# Substitutions in a minibinder against a bacteriocin-protection protein

Target, bacteriocin-protection protein: MEVGETLLVESPEAWRTWLERHHRAKREIWLITFKKGSGGRSLDYDSTLNEAICFGWIDGMIKGVDATHYVARWSPRRPRGNWTEGNLARARQLYAAGRMTPAGIASLPAGTLDAS

Starting binder, 91 residues: SKKLRKKLLKKIKKALEEAYKEAKKKGIKDFGNQARVAVIMVVMDNPDKVKPTKKMLDEVVKFLKKKGMLKPGSLSDFKVEMLNKIEFDDQ

Predicted complex (target, then binder):
């Protein structure tokens, strides 16, 4: 799998803004993560995942680039994509907090929000 | 090399123990994502540039189970996600 378009986001707001604009039209984005001691700043994984779930996106393959950073692929969930127990719990928390978009809600397995 | 992979596995186990202590302090109920991130960071930050093997992943899963860090369903999810997300020096 070849690395496609890359992006550096340094805040949850920057990532959410990109998703608001592009989550329907783009099929992927490779987010830059700086390694420890590189001096670079990149958004932490939990914040990145929270915003992605809000728009029905998920992470995949991770590729090393050089001594300073690696990249991780983010893309829309497939219609029958697997959900981990941890990500379902996270999605329910995001929904309860009013943070899920319609696209994020539509990506959830049937019954996810029942009896929460 | 065999020696470098043993060193990497030791680093992974240490990082998992540290991440688990932090997760417990924060009240995190499902450690799965934290475990995956901890392993990925050790692998990607490793200056020896040694790729893990699938045997090493099995050892990490056994470690997580032995320490009670993940429930059975979360152990399966962890293994599947790791296989899909990083490159292995596979045999």
């Amino acid at each position: 799998m070849e690395v496609g378009e890359t992006l550096l986001v340094e805040s949850p707001e920057a990532w959410r803004t990109w998703l608001e604009r592009h989550h329907r039209a783009k099929r992927e984005i490779w987010l830059i993560t700086f390694k420890k001691g590189s001096g670079g700043r990149s958004l932490d994984y939990d914040s990145t995942l929270n915003e992605a779930i809000c728009f029905g996106w998920i992470d995949g393959m991770i590729k090393g680039v050089d001594a300073t950073h690696y990249v991780a692929r983010w893309s829309p969930r497939r219609p029958r994509g697997n959900w981990t127990e941890g990500n379902l719990a996270r999605a329910r928390q995001l929904y309860a907090a009013g943070r899920m978009t319609p696209a994020g809600i539509a990506s959830l397995p049937a019954g996810t929000l029942d009896a929460s | 090399s065999k020696k470098l992979r043993k060193k990497l596995l030791k680093k992974i186990k240490k990082a998992l123990e540290e991440a688990y202590k932090e997760a417990k302090k924060k009240g995190i109920k499902d450690f799965g994502n934290q475990a995956r991130v901890a392993v990925i960071m050790v692998v990607m930050d490793n200056p020896d540039k040694v790729k893990p093997t699938k045997k090493m992943l099995d050892e990490v899963v056994k470690f997580l189970k032995k320490k009670g860090m993940l429930k059975p369903g979360s152990l399966s999810d962890f293994k599947v996600e790791m296989l899909n997300k990083i490159e292995f020096d596979d045999q």

The target site combined helical residues (Y45, D46, E85, G86, N87, R90), strand residues (D59 through D66, and Y70) and loop residues (K35, K36, T84). Binder helix 2 ran from target Y45 toward I62, Y70, K35 and K36. Binder helix 4 lay against target T84, E85 and D59 through I62, and the loop after it reached target K63.

Every structure and binding outcome described here was computed, and none was measured. Each variant was made from, and compared with, the best design at that point, called the working design.

## Helix 1 and the surface around target Y45

K13F, in binder helix 1, left predicted affinity about the same and was not kept. Neither lysine nor phenylalanine made steady contact with the target, so the aromatic ring had no partner there.

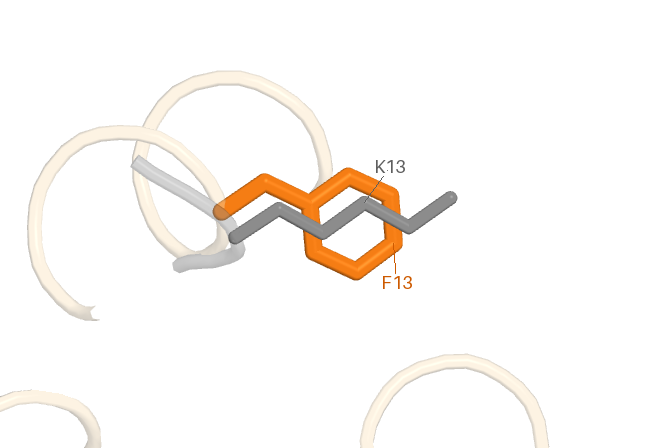
K13F, with no target residue near enough to draw; close-ups show the old side chain in gray, the new one in orange and target residues in blue. Dashes in these pictures mark polar contacts in a single prediction; a bond that most other predictions lack is treated as absent in the text.

The combination of N33K, E81R and E87Q scored far below the working design and was dropped. In the binder, N33 of helix 2 had packed against target Y45, E81 of helix 4 had rested on target T84, and loop residue E87 had formed a salt bridge with target K63. The variant could not be placed reliably on the target. All three substitutions made the binder more positive, but their effects could not be separated.

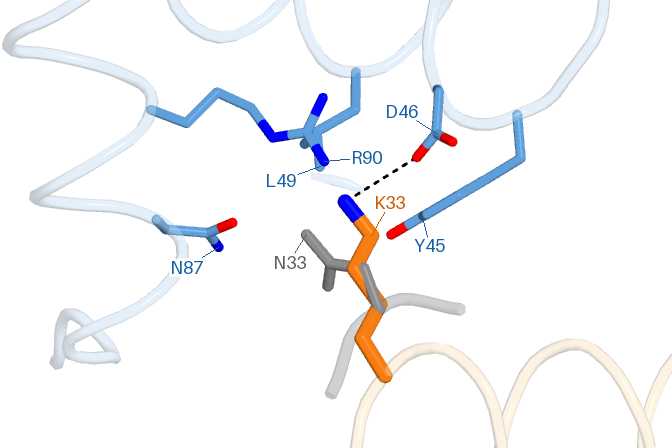
N33K with target Y45, D46, L49, N87 and R90.

N33G lowered predicted affinity and was discarded. Glycine lost the packing that asparagine had provided against target Y45. It also tends to destabilize helices, which may have added to the cost.

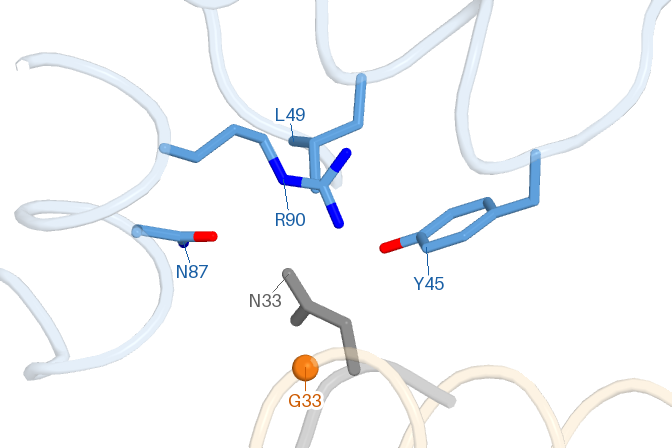
N33G with target Y45, L49, N87 and R90.

## Helix 4 and the far end of helix 2

Together, K7E, D45E and E81Q made little difference to the calculation and were not retained. Binder position 7, in helix 1, had no steady target contact in either form. In helix 2, the longer E45 packed against target K35 and K36, which aspartate had only grazed, while binder Q81 lost most of the contact with target T84. A gain and a loss may have cancelled, or both may have been minor.

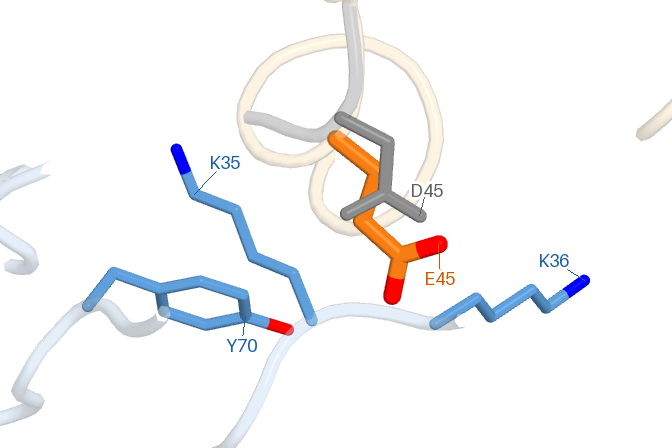
D45E with target K35, K36 and Y70.

S74K, in binder helix 4, was expected to hurt binding and was set aside. Serine had made no steady target contact, whereas lysine packed against target E85, though without a salt bridge. The added contact did not explain the decline.

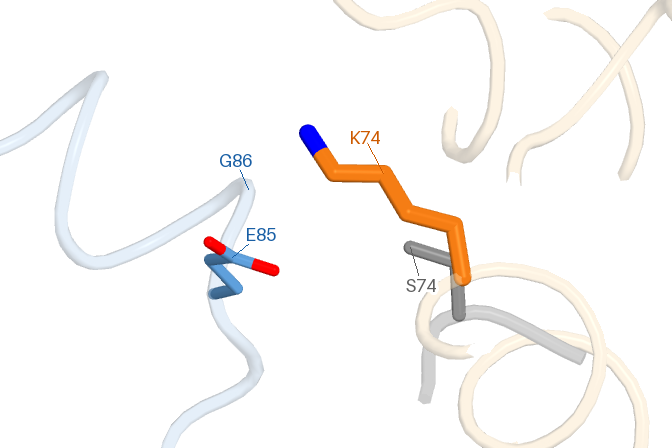
S74K with target E85 and G86.

The calculation disfavored K85G, also in helix 4, so the lysine stayed. Binder K85 had packed against target D59 and G60, formed a salt bridge with D59, and made a backbone-to-backbone hydrogen bond with target I62. Glycine preserved only the backbone bond, suggesting that the side chain contributed through its charge, its packing or both.

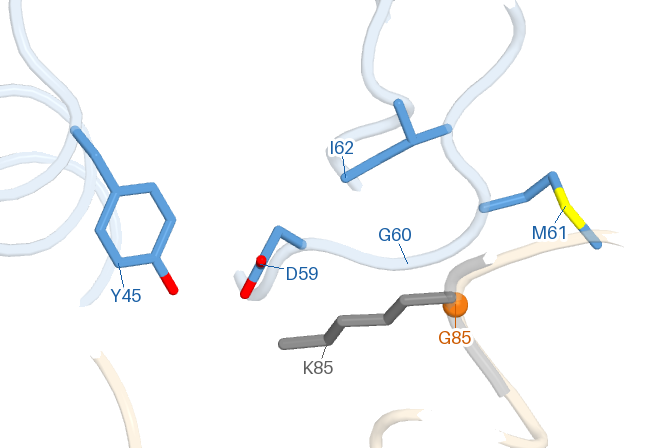
K85G with target Y45 and D59 through I62.

With M44K, in binder helix 2, predicted affinity was far lower, and the substitution was rejected. Methionine had packed against target I62 and Y70 while its backbone hydrogen-bonded to target K35. The lysine variant had no dependable modelled binding position. Although similar in length, lysine carries a charge that was probably costly on this hydrophobic patch.

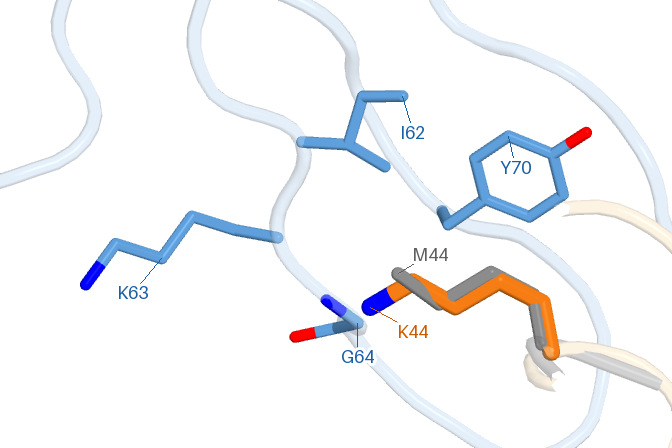
M44K, laid onto the earlier design's pose, with target I62, K63, G64 and Y70.

## Helix 2 between target Y45 and the K35–K36 loop

N33T scored above the working design and was carried forward. Threonine packed against target Y45, as asparagine had, so the contacts alone did not account for the gain. Its compact, methyl-bearing side chain may have fitted the aromatic ring better.

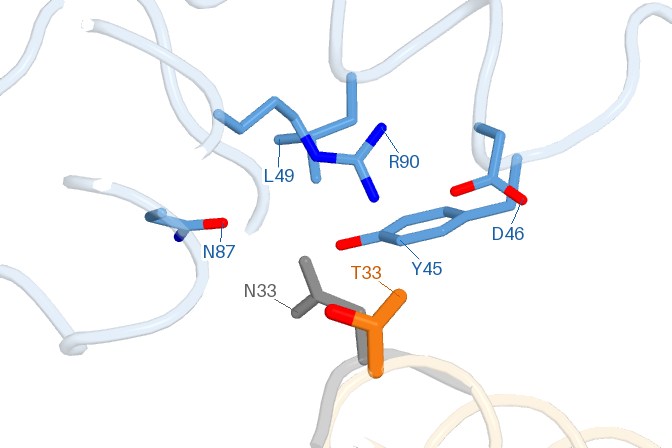
N33T with target Y45, D46, L49, N87 and R90.

D45K was strongly disfavored by the calculation and was not adopted. Binder D45 had lain at the edge of contact with target K35, K36 and Y70. The lysine only brushed K35, while binder M41 gained packing against Y70. Reversing the charge beside the target's lysines probably turned attraction into repulsion, which can matter even without close contact.

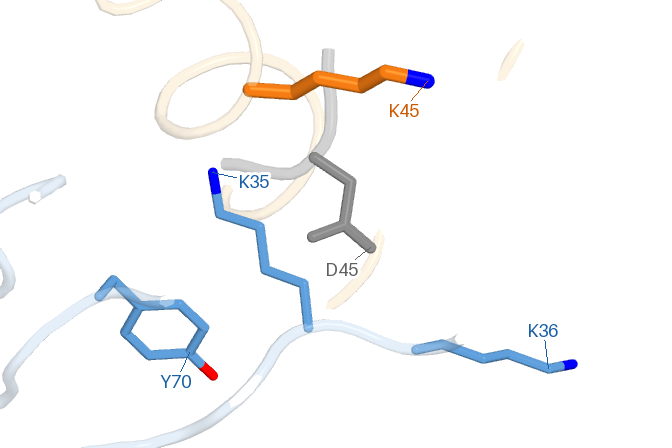
D45K with target K35, K36 and Y70.

Predicted affinity was essentially unchanged by K49H, and the lysine was retained. This position in binder helix 2 made no steady target contact with either side chain.

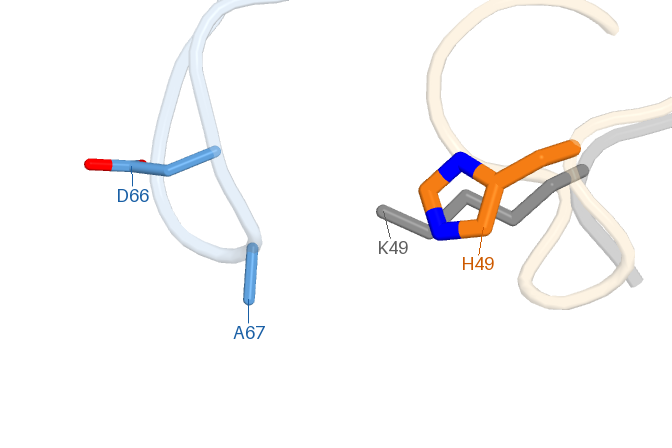
K49H with target D66 and A67.

A variant carrying M44F, K49R and E87T scored below the working design and was dropped. Binder F44 kept methionine's backbone bond to target K35 and its packing on I62 and Y70, and also reached K63 and G64. Binder position 49 remained out of steady contact. Binder T87 gave up the salt bridge to target K63 and only skimmed M61. Either the lost charge pair or the bulkier ring could have been responsible.

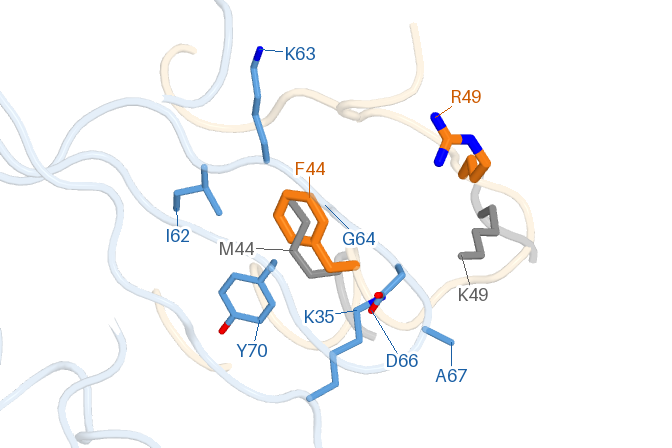
M44F and K49R with target K35, I62, K63, G64, D66, A67 and Y70.

M41E, in binder helix 2, raised predicted affinity and entered the working design. By this stage, methionine made only glancing contact with target Y70. Glutamate formed a salt bridge with target K36, so an acidic group facing the lysine loop plausibly explained the gain.

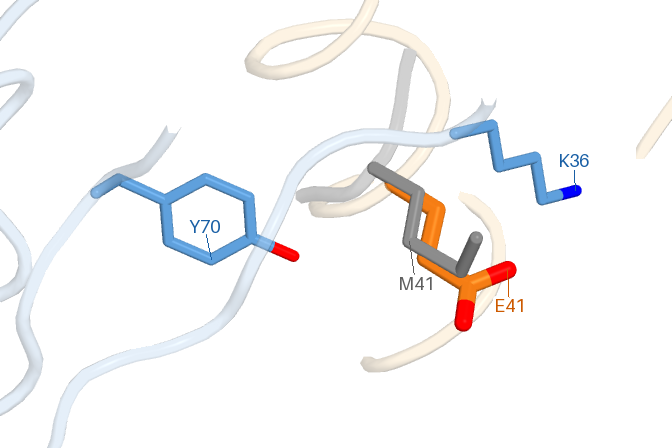
M41E with target K36 and Y70.

T33D scored about level with the working design, which kept its threonine. Aspartate maintained the packing on target Y45 and added a salt bridge with target R90, and binder R36 gained a hydrogen bond to Y45. The cost of stripping water from the charged group may have offset these additions.

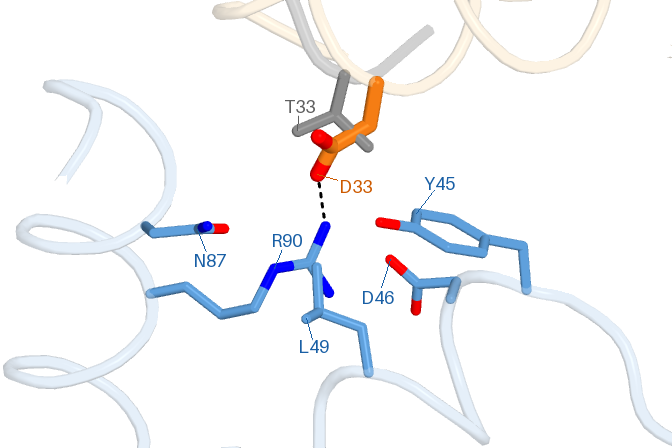
T33D with target Y45, D46, L49, N87 and R90.

The calculation favored the combination of E41R, D45E and P47E, all in binder helix 2, and it became the working design. Binder R41 lost the salt bridge to target K36 and made only slight contact with Y70. Binder E45 extended aspartate's packing on target K35 to K36 and hydrogen-bonded to the K36 backbone. Binder E47 formed a salt bridge with K35, where proline had made no steady contact. The lysine loop thus had acidic partners at other positions, and removing proline may have steadied the helix, but no single substitution could be credited.

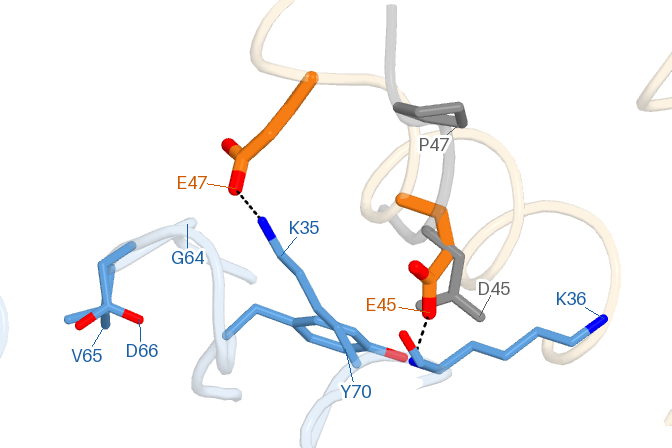
D45E and P47E with target K35, K36, G64, V65, D66 and Y70.

M44I brought a large drop in predicted affinity and was discarded. Isoleucine still packed against target I62 and Y70 and also touched K35, but the backbone hydrogen bond to K35 disappeared. Neighboring binder E45 lost its packing on K35 and K36 and its bond to the K36 backbone. Hydrophobicity alone was evidently insufficient, and branching close to the backbone may have shifted this end of the helix away from the loop.

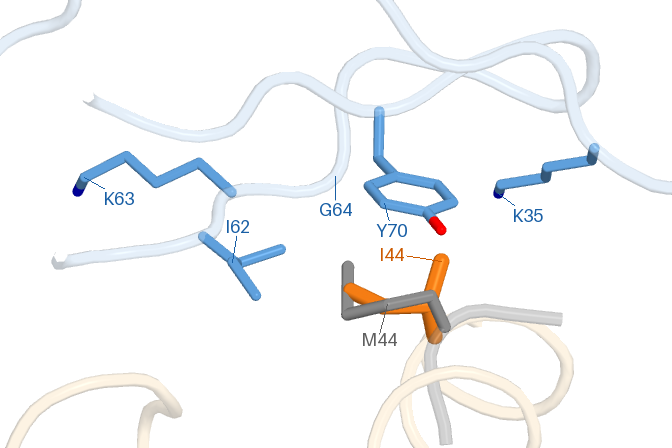
M44I with target K35, I62, K63, G64 and Y70.

## The target strands and the helices beside them

Combined, M44D, E45D and K85F scored far below the working design and were rejected. No trustworthy bound arrangement emerged. The variant put a charge where binder M44 had covered target I62 and Y70, shortened the side chain that had reached target K35 and K36, and removed the lysine paired with target D59. Any of these could have contributed.

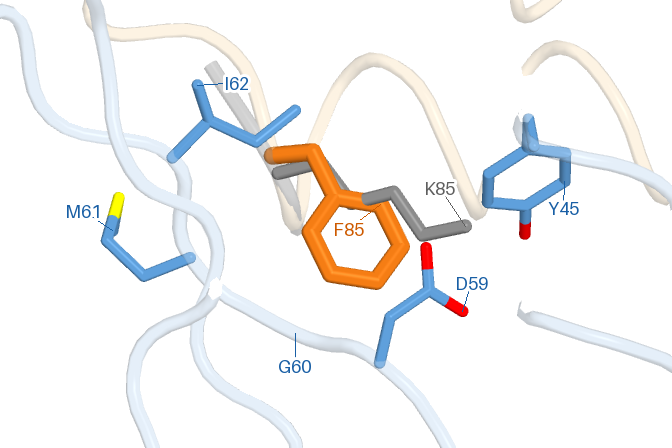
K85F, laid onto the earlier design's pose, with target Y45 and D59 through I62.

Q34K, in binder helix 2, had no clear effect on predicted affinity and was not kept. Glutamine had scarcely reached target D46, while lysine formed a salt bridge with it. If that pair stayed exposed to water, it would be expected to add little.

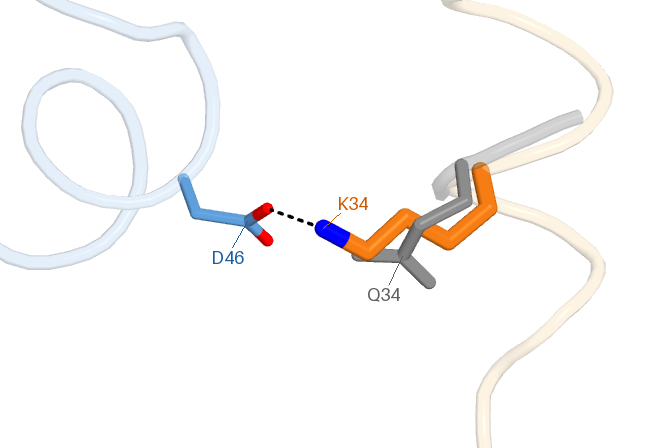
Q34K with target D46.

The calculation was indifferent to R36H, in the same helix, and arginine remained. Binder R36 by then only grazed target N87, whereas histidine packed against target Y45. Binder I40 also gained packing on target Y70, and binder K85 on target I62. These additions brought no net predicted benefit, for reasons the contacts did not reveal.

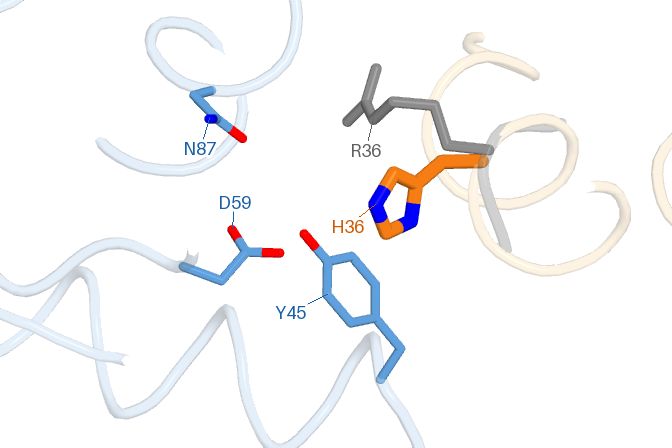
R36H with target Y45, D59 and N87.

Predicted affinity was lower with T33H, which was not adopted. In the working design, binder T33 packed against target Y45 and now also hydrogen-bonded to target R90. Histidine kept the Y45 contact and reached target L49, but hydrogen-bonded to N87 instead of R90. Its larger ring may have suited this space less well than a compact side chain.

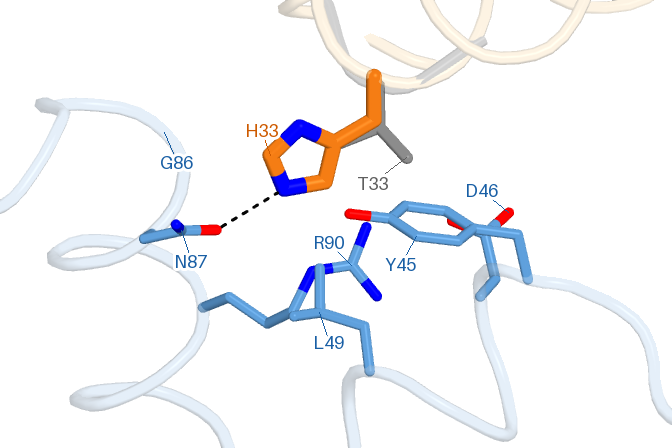
T33H with target Y45, D46, L49, G86, N87 and R90.

## The resulting interface

The best design overall carried N33T, M41R, D45E and P47E relative to the start. It scored far above the starting binder, and its interface was predicted with confidence.

Final binder: SKKLRKKLLKKIKKALEEAYKEAKKKGIKDFGTQARVAVIRVVMENEDKVKPTKKMLDEVVKFLKKKGMLKPGSLSDFKVEMLNKIEFDDQ

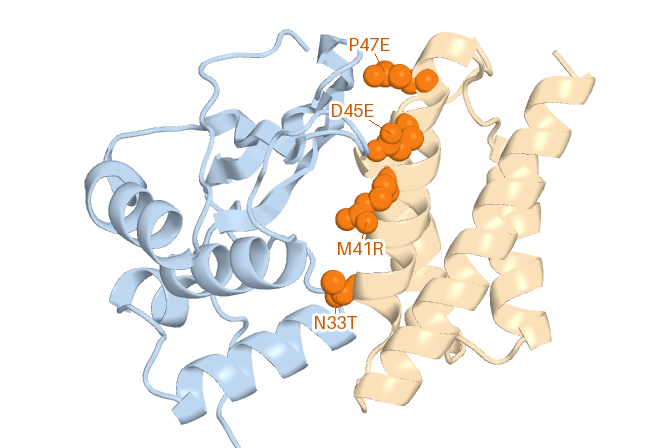
The whole final complex, with the target in pale blue, the binder in pale orange and side chains that differ from the start as orange spheres.

The predictions favored an unbranched, flexible hydrophobic side chain at binder position 44, where methionine covered target I62 and Y70 and kept a backbone bond to K35. Every variant that replaced it scored lower, although only lysine and isoleucine were tried alone. Binder I40 and V37 continued the hydrophobic face over target I62 and Y45, but were never varied.

At target K35 and K36, the calculations favored acidic partners, supplied in the final design by binder E45 and E47. Lysine at position 45 was strongly disfavored. Position 41 was more permissive, since glutamate was favored alone and arginine was tolerated alongside those two glutamates.

Beside target Y45 and R90, the predictions favored a compact polar residue at binder position 33. Threonine and aspartate scored similarly, with asparagine, glycine and histidine less favored.

On the helix 4 side, the predictions supported keeping binder K85 against target D59 and avoiding lysine at position 74. Binder D77 and E81 lay against target T84, and binder E87 paired with target K63, though their individual contributions were not isolated. Extra contacts at positions 34 and 36 did not raise predicted affinity, so a new contact alone was a poor guide to what the calculation favored.